# An antibody Fv against a Phenylobacterium DUF7662 protein

The target is a DUF7662 domain-containing protein from Phenylobacterium sp., and the sequence used may be just one domain of it. The binding site is mostly helical, with a strand residue and a short loop alongside.

Target sequence: MGKYDPLRAYLRRKRGEPVELSFDDLERILHALLPKGAQHHDWWSNDVADDAKTVQHHAWLDAGYEATLLPGERVSFRRRSPPA

Starting Fv: VH: QVQLVQSGAEVKKPGSSVKVSCKASGGNFKFEYFSWVRQAPGQGLEWMGWILMVLGTTNYAQKFQGRVIITADESSNTAYMELNSLKSEDTAVYYCAKDFFVKSYGRGMTYTDLIDIWGQGTMVTVSS VL: DIVLTQTPLSLPVSLGDQASISCRSSQSLQDSDGNNALHWYLQKPGQSPKLLIYKASDRASGVPDRFSGSGSGTDFTLKISRVEAEDLGVYFCSQSFDVNNITFGAGTKLELK

Predicted structure:
């Protein structure tokens, strides 16, 4: 099981409902620390190539969400709009 | 304050199953882990497994794989431990405990699992 | 499994004595940040265990100064500077370095001579 798989499972259970989580909430879900890179907006980018899918992006993108880093170590997850 | 209240004592026959409940109150347990730990009379502590309340994901100690089922009901803040195919050596006090994921400070930041708040224990006696 | 070996298994004391309890791990419990995932519990007769020390040396809330933990890697020690009657019971070390397989030492019974 990958490090970020629990986040994907959590988000899938939300079925597209908006979700906002603190870093503490995320780390409890993961049973692991977020890396220092998670403090930066780019780490939460939604526009990543498929060959990067072995990293954190699978957790929210594969669950149908986009992530947005918020002030105060929080992250907003919103339903990803389907491509036209 | 956080409290864990467990179901009452049980007397069981060999080959049967037992299910112990653990109701948490006094806090927000959505993203919290709960562990089950048992102690046979006059013996030490054995960790059985943990559950993440919100997802119901579990991890079991190898000794109990295939016999233990840990579940949770997030809406009632209640965790359950079911032990199947009971034997006399399963006679023990069964504890639920809140597994805190505590930040450590040093050269970086780490988390460690910390079993801190324990329920009162549930005696399960397995005898003919 | 990470095996924790406690010594002694029984520690008879007089009140006011110093007491020292050892816990040795089959592998290092020190993470890359230098923190040790080794914890100490006291279980008094008829009670649930209570946390005393976490991360080898940090006292839990409400735990008196007479309790101190030390050590790193594989060798850890719990010391009680002046044993009081309320300190009697069984002391367990525990490791959470392997978050998928938490283990406990066999316990050390602190009892009156």
């Amino acid at each position: 099981m990958g490090k970020y798989d629990p986040l994907r499972a959590y988000l899938r259970r939300k079925r597209g409902e908006p979700v906002e989580l603190s870093f503490d909430d995320l780390e409890r879900i993961l049973h692991a620390l977020l890396p220092k890179g998670a403090q930066h907006h780019d780490w939460w980018s939604n526009d990543v190539a498929d060959d990067a899918k072995t990293v954190q992006h699978h957790a929210w993108l594969d669950a149908g969400y986009e992530a947005t880093l918020l002030p105060g170590e929080r992250v907003s997850f919103r339903r990803r709009s389907p491509p036209a | 304050q956080v409290q864990l209240v467990q179901s009452g004592a049980e007397v069981k026959k060999p080959g049967s199953s037992v299910k112990v409940s653990c109701k948490a109150s006094g806090g927000n347990f959505k993203f919290e882990y709960f562990s089950w730990v048992r102690q046979a009379p006059g013996q030490g502590l054995e960790w059985m497994g943990w559950i993440l309340m919100v997802l119901g994901t579990t991890n079991y100690a190898q000794k109990f794989q295939g016999r233990v089922i840990i579940t949770a009901d997030e809406s009632s803040n209640t965790a359950y431990m079911e032990l199947n195919s009971l034997k006399s050596e399963d006679t023990a006090v069964y504890y639920c405990a809140k597994d805190f994921f505590v930040k450590s400070y040093g050269r970086g930041m780490t988390y460690t699992d910390l079993i801190d708040i324990w329920g009162q224990g549930t005696m399960v006696t397995v005898s003919s | 499994d990470i095996v924790l070996t406690q010594t002694p298994l029984s520690l008879p004391v007089s009140l006011g004595d110093q007491a020292s309890i050892s816990c040795r791990s089959s592998q290092s419990l020190q993470d890359s940040d230098g923190n040790n995932a080794l914890h100490w519990y006291l279980q008094k007769p008829g009670q649930s265990p209570k946390l005393l020390i976490y991360k080898a040396s940090d006292r839990a809330s409400g735990v008196p100064d007479r309790f101190s933990g030390s050590g790193s890697g594989t060798d850890f020690t719990l010391k009680i500077s002046r044993v009081e009657a309320e300190d009697l019971g069984v002391y367990f070390c525990s490791q959470s370095f392997d978050v998928n397989n938490i283990t406990f030492g066999a316990g050390t019974k602190l009892e009156l001579k």

Numbering runs sequentially along each chain and follows no antibody scheme. All structures here are predicted, and each mutation's effect is inferred from how a model rates the interface, with nothing measured. Each round is compared with the baseline, the best design up to that point.

## CDR-H1 at the target's Tyr10 and Arg28

Round 1 makes heavy-chain Phe31Val, and the modelled interface deteriorates. The phenylalanine rests against the target's Tyr10, Leu21, Asp25, Arg28 and Ile29, whereas the valine variant cannot be placed with confidence. Valine is hydrophobic too, but probably too short to span this patch. Phe31 stays.

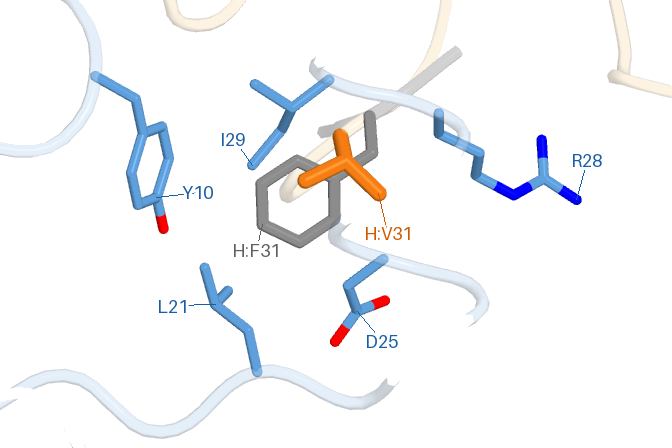
Heavy-chain Phe31Val near target Tyr10, Leu21, Asp25, Arg28 and Ile29, with the old side chain gray, the new one orange and target residues blue. The close-ups each come from a single predicted structure, whose polar contacts are dashed; a bond that most other predictions lack is treated as absent in the text.

With heavy-chain Tyr33Ile in round 2, the modelled interface deteriorates. Tyrosine hydrogen bonds to the backbone of target Arg28 and lies against target His31. Isoleucine has neither ring nor hydroxyl, which may explain why no reliable pose emerges. The baseline is unchanged.

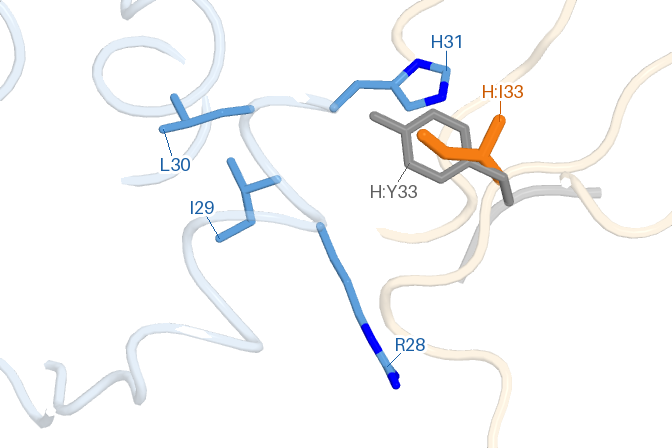
Heavy-chain Tyr33Ile near target Arg28, Ile29, Leu30 and His31.

## CDR-H3 beside the target's Glu27 and Leu33

Round 3, heavy-chain Tyr111Phe, improves the modelled interface and becomes the baseline. The tyrosine hydrogen bonds to target Asp24 and Glu27 and contacts Glu27 and Leu33. Phenylalanine gives up those bonds and settles against the target loop at His31, Ala32 and Leu33, suggesting that nonpolar packing is worth more here than the hydroxyl. Heavy-chain Tyr33 and Met109 also gain contact with target Arg28 and Lys36, respectively.

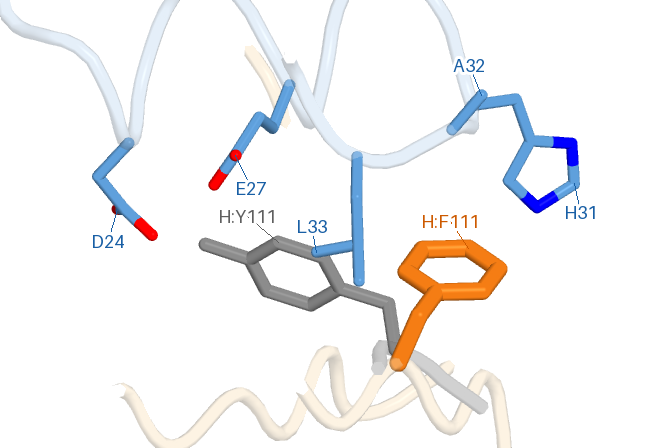
Heavy-chain Tyr111Phe near target Asp24, Glu27, His31, Ala32 and Leu33.

The modelled interface deteriorates sharply with heavy-chain Lys103Tyr in round 4. In the baseline, the lysine forms salt bridges with target Asp24 and Glu27 and leans on Leu33. The variant has no dependable pose, plausibly because a neutral ring cannot balance the acidic pair. Lys103 is retained.

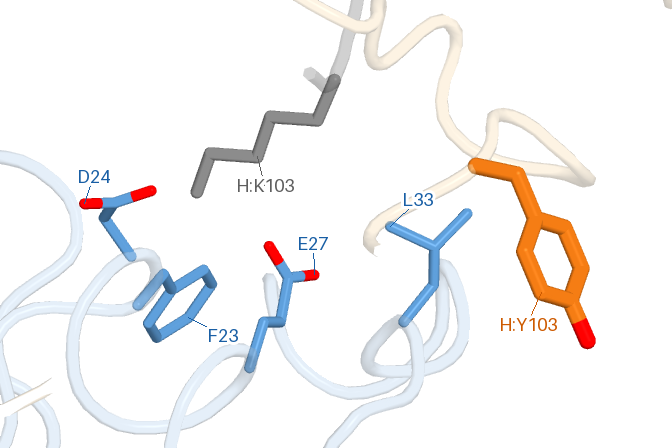
Heavy-chain Lys103Tyr, laid onto the earlier design's pose, near target Phe23, Asp24, Glu27 and Leu33.

## CDR-H1 and CDR-H2 along the helices

Round 5 tries heavy-chain Tyr33Val, and the modelled interface deteriorates greatly. The tyrosine now packs against both Arg28 and His31 of the target while keeping its backbone hydrogen bond. Valine, like isoleucine, leaves the complex uncertain, so branched aliphatic side chains seem poor substitutes. Tyr33 remains.

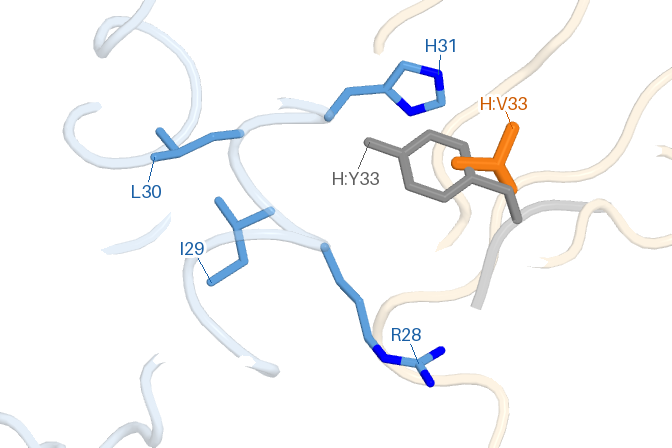
Heavy-chain Tyr33Val near target Arg28, Ile29, Leu30 and His31.

Heavy-chain Val54Glu follows in round 6, where the modelled interface deteriorates. Valine sits against target Tyr10, and its backbone hydrogen bonds to target Arg13. The glutamate variant has no trustworthy pose to inspect, but a charged group may be ill suited to this nonpolar contact. The mutation is dropped.

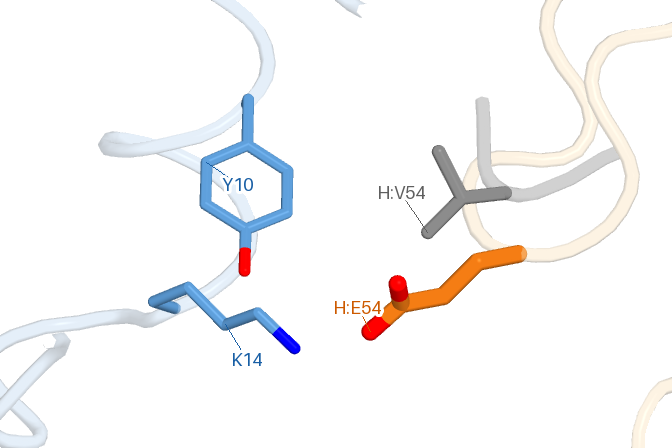
Heavy-chain Val54Glu near target Tyr10 and Lys14.

In round 7, heavy-chain Lys30Glu improves the modelled interface and is carried forward. The lysine touches and hydrogen bonds to target Tyr10, but sits near the positive charge of target Lys14. Glutamate turns that repulsion into a salt bridge, the likely source of the gain. Among the heavy-chain side effects, Phe101 picks up target His31 and loses Glu27, Leu55 loses its backbone bond to target Arg13, and Met109 leaves target Lys36.

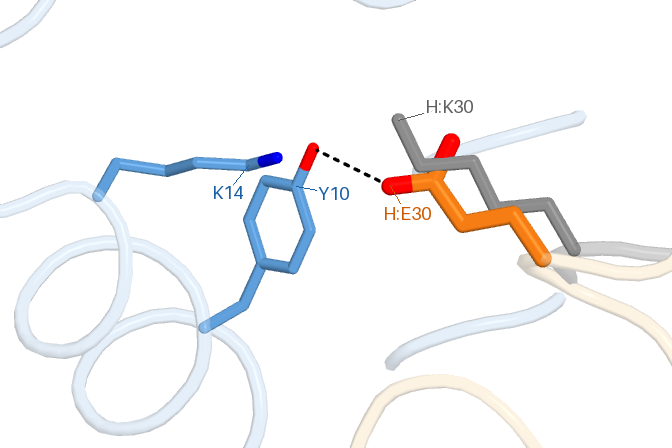
Heavy-chain Lys30Glu near target Tyr10 and Lys14.

## CDR-H3 and CDR-H2 across the site

Round 8 introduces heavy-chain Met109Gly; the modelled interface improves and the glycine joins the baseline. Both residues merely graze target Leu33, so their own contacts explain little. Heavy-chain Tyr105, however, gains a hydrogen bond to target Glu27 and packing against Leu33. A smaller, more flexible residue may let the loop settle differently.

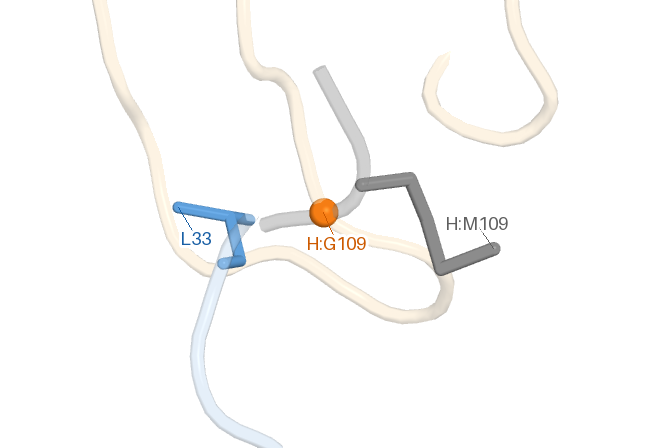
Heavy-chain Met109Gly near target Leu33.

With heavy-chain Val54Asn in round 9, the modelled interface deteriorates markedly. Asparagine keeps valine's contacts with target Tyr10 and Arg13, and heavy-chain Leu55 even gains packing and a backbone bond at that arginine. Yet two hydrogen bonds present in the baseline disappear: heavy-chain Glu30 to target Tyr10, and heavy-chain Tyr105 to target Glu27. These shifts do not readily explain so large a drop, though both polar replacements point to a nonpolar preference. Val54 stays.

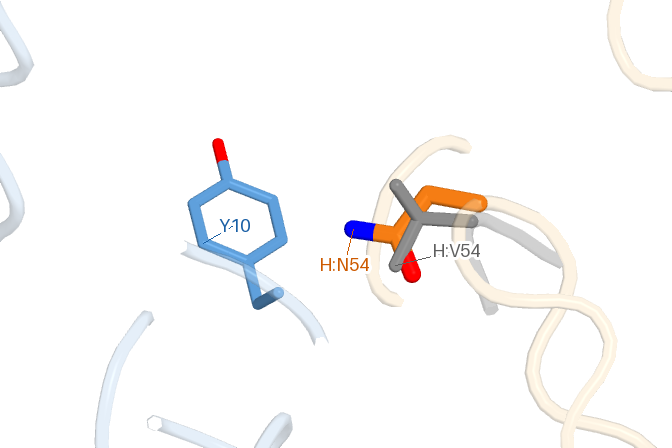
Heavy-chain Val54Asn near target Tyr10.

Round 10 tests heavy-chain Phe101His, and the modelled interface deteriorates. Phenylalanine contacts target Arg28 and His31, while histidine reaches only Arg28. The smaller, more polar ring appears to cover this surface less well and is not adopted.

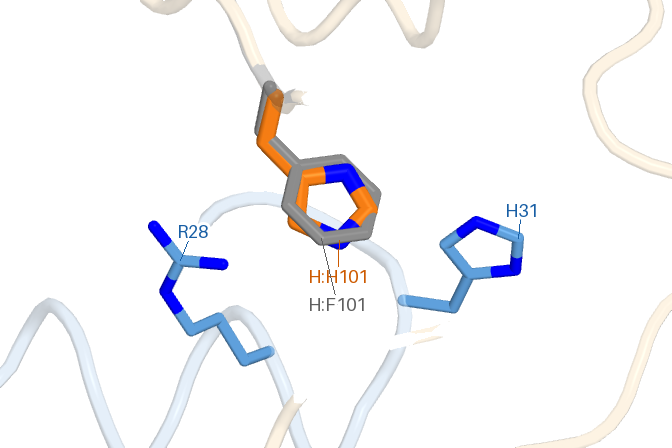
Heavy-chain Phe101His near target Arg28 and His31.

## CDR-H1 around the target's Tyr10 and Lys14

The modelled interface deteriorates steeply in round 11, with heavy-chain Phe31Arg. Arginine forms a salt bridge with target Asp25, hydrogen bonds to Tyr10 and still touches Asp25 and Ile29. It loses the ring's packing on target Tyr10, Leu21 and Arg28, and heavy-chain Tyr105 comes away from target Leu33. The polar bonds apparently cannot replace broad hydrophobic contact, and the baseline keeps Phe31.

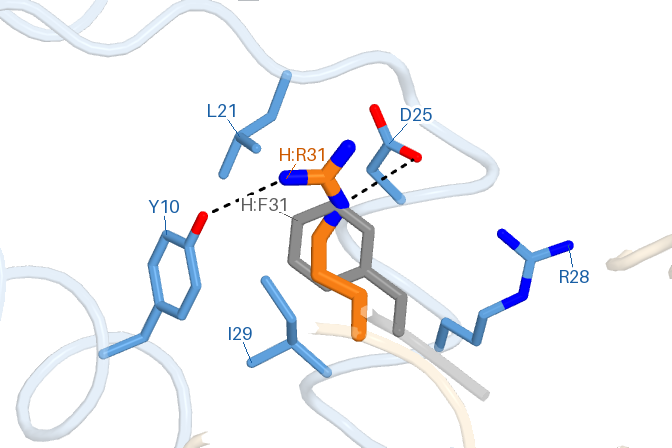
Heavy-chain Phe31Arg near target Tyr10, Leu21, Asp25, Arg28 and Ile29.

Round 12 makes heavy-chain Glu30Arg, and the modelled interface deteriorates substantially. The hydrogen bond to target Tyr10 survives, but the salt bridge with target Lys14 becomes a meeting of like charges. Heavy-chain Leu55 regains its backbone bond to target Arg13, while heavy-chain Phe111 loses a contact with target Glu27. Glutamate outperforms both lysine and arginine, which suggests that the sign of the charge matters, and it is kept.

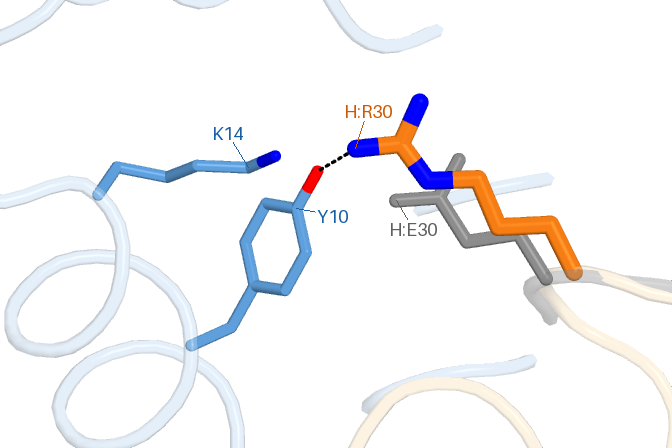
Heavy-chain Glu30Arg near target Tyr10 and Lys14.

## CDR-H3 over the target's His31–Leu33 loop

Under heavy-chain Phe111Gly, in round 13, the modelled interface deteriorates. The ring covers target Glu27, His31, Ala32 and Leu33, whereas glycine only brushes Leu33. Heavy-chain Phe101 takes up contact with target Ala32 and Leu33, but heavy-chain Glu32 loses its salt bridge to target Arg28, and heavy-chain Tyr105 loses target Glu27 and Leu33. The ring seems to support its neighbours as well as fill space, and it remains in the baseline.

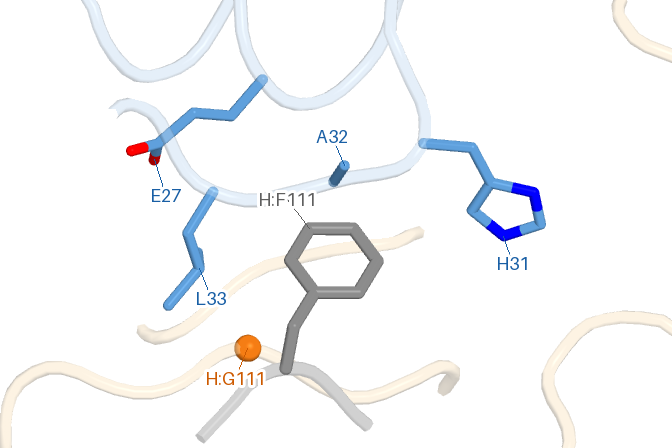
Heavy-chain Phe111Gly near target Glu27, His31, Ala32 and Leu33.

Round 14 combines heavy-chain Phe101Met/Arg107Lys, and the modelled interface improves, giving a new baseline. Methionine lies along target Glu27 and Arg28, where phenylalanine lay on Arg28 and His31. Heavy-chain Arg107 has no stable target contact, but the lysine's backbone hydrogen bonds to target Lys36. Meanwhile, heavy-chain Tyr105 lets go of target Leu33, and heavy-chain Phe111 of target Glu27. Either mutation, or both, could account for the gain.

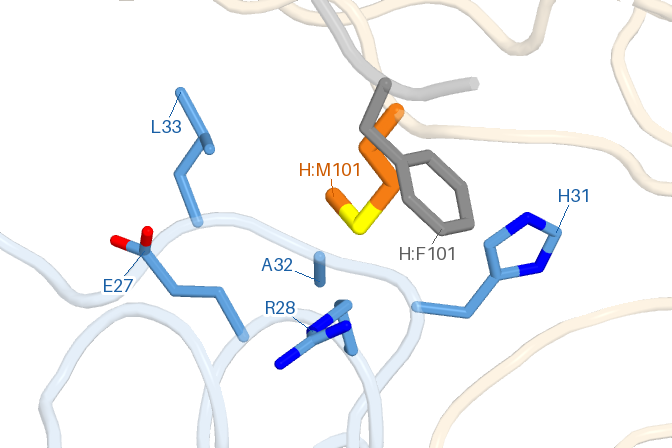
Heavy-chain Phe101Met near target Glu27, Arg28, His31, Ala32 and Leu33.

Round 15 pairs heavy-chain Phe111Trp/Asp113Arg, and the modelled interface deteriorates. Tryptophan retains target His31 and Leu33 but misses Ala32. Arginine, like the aspartate it replaces, hydrogen bonds to target His31, but no longer packs against it. Both larger side chains may fit the loop less closely, although their effects cannot be separated. Neither is kept.

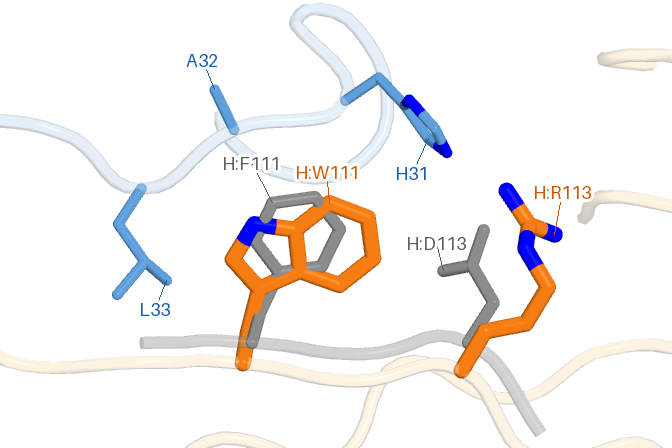
Heavy-chain Phe111Trp/Asp113Arg near target His31, Ala32 and Leu33.

## Aromatic positions in CDR-H1 and CDR-L3

In round 16, heavy-chain Phe31Tyr, the modelled interface deteriorates. Tyrosine preserves all of phenylalanine's packing and adds a hydrogen bond to target Tyr10, while heavy-chain Glu30 loses its own bond to that residue. The hydroxyl may simply displace an existing partner while adding polarity to a hydrophobic contact. Phe31 is retained.

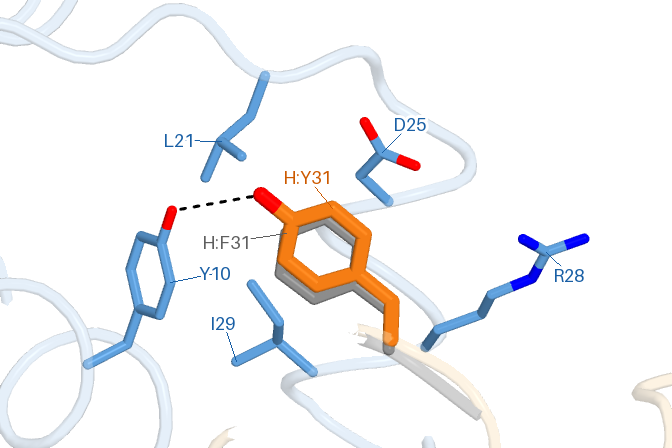
Heavy-chain Phe31Tyr near target Tyr10, Leu21, Asp25, Arg28 and Ile29.

Light-chain Phe97Tyr, in round 17, leaves the modelled interface essentially unchanged. Neither ring makes lasting contact with the target, which fits the neutral result, although heavy-chain Lys103 gains packing against target Glu27. The baseline stands.

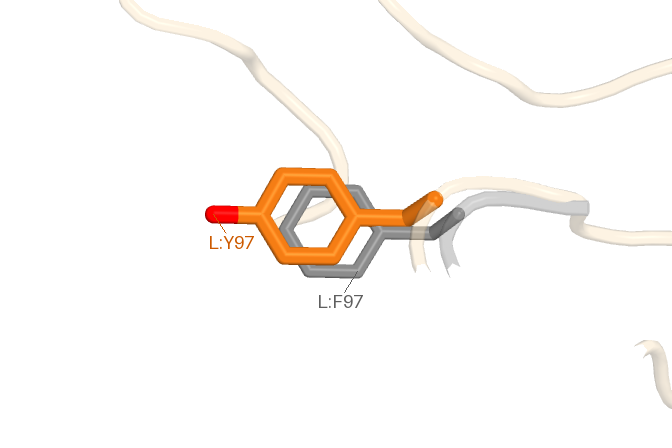
Light-chain Phe97Tyr, with no target residue close enough to be drawn.

## The assembled interface

The best design is the round 14 baseline, carrying heavy-chain Lys30Glu/Phe101Met/Arg107Lys/Met109Gly/Tyr111Phe and the original light chain. Its modelled interface is confidently placed and greatly improved over the start.

Final Fv: VH: QVQLVQSGAEVKKPGSSVKVSCKASGGNFEFEYFSWVRQAPGQGLEWMGWILMVLGTTNYAQKFQGRVIITADESSNTAYMELNSLKSEDTAVYYCAKDFMVKSYGKGGTFTDLIDIWGQGTMVTVSS VL: DIVLTQTPLSLPVSLGDQASISCRSSQSLQDSDGNNALHWYLQKPGQSPKLLIYKASDRASGVPDRFSGSGSGTDFTLKISRVEAEDLGVYFCSQSFDVNNITFGAGTKLELK

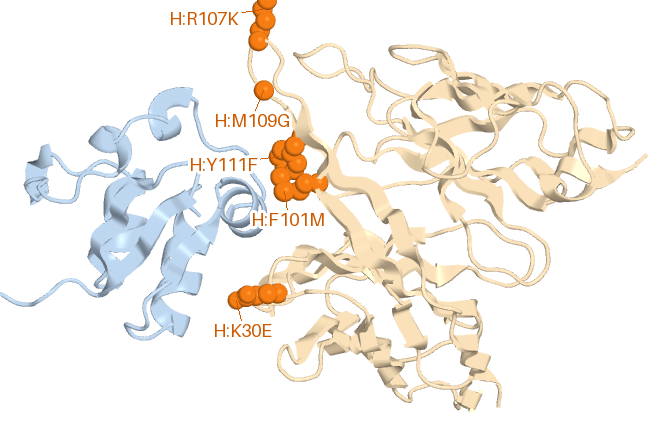
The whole final complex, with the target pale blue, the binder pale orange and side chains that differ from the start as orange spheres.

## What the target wants from a binder

The predictions favor aromatic packing bordered by complementary charges, supplied mostly by the heavy chain. Heavy-chain 31 does best as phenylalanine, spanning the target's Tyr10, Leu21 and Ile29 patch. Heavy-chain 33 favors tyrosine against target Arg28 and His31, and heavy-chain 111 favors phenylalanine over the target's His31–Leu33 loop. Heavy-chain 54 prefers nonpolar valine beside target Tyr10.

The favored charges are an acid at heavy-chain 30, facing target Lys14, and lysine at heavy-chain 103, facing target Asp24 and Glu27. In CDR-H3, glycine is preferred to methionine at 109, and Met101 and Lys107 are supported only as a pair. Heavy-chain Glu32, Trp50, Leu55 and Asp113 and light-chain Val99 also contact the target, but none is tested alone.

The predictions argue against shrinking the aromatic residues at heavy-chain 31, 33 and 111, putting positive charge at 30 or 31, removing it at 103, and placing polar side chains at 54 or histidine at 101. An extra hydrogen bond is no guarantee of a gain: at both heavy-chain 31 and 111, phenylalanine is favored over a tyrosine that makes more of them.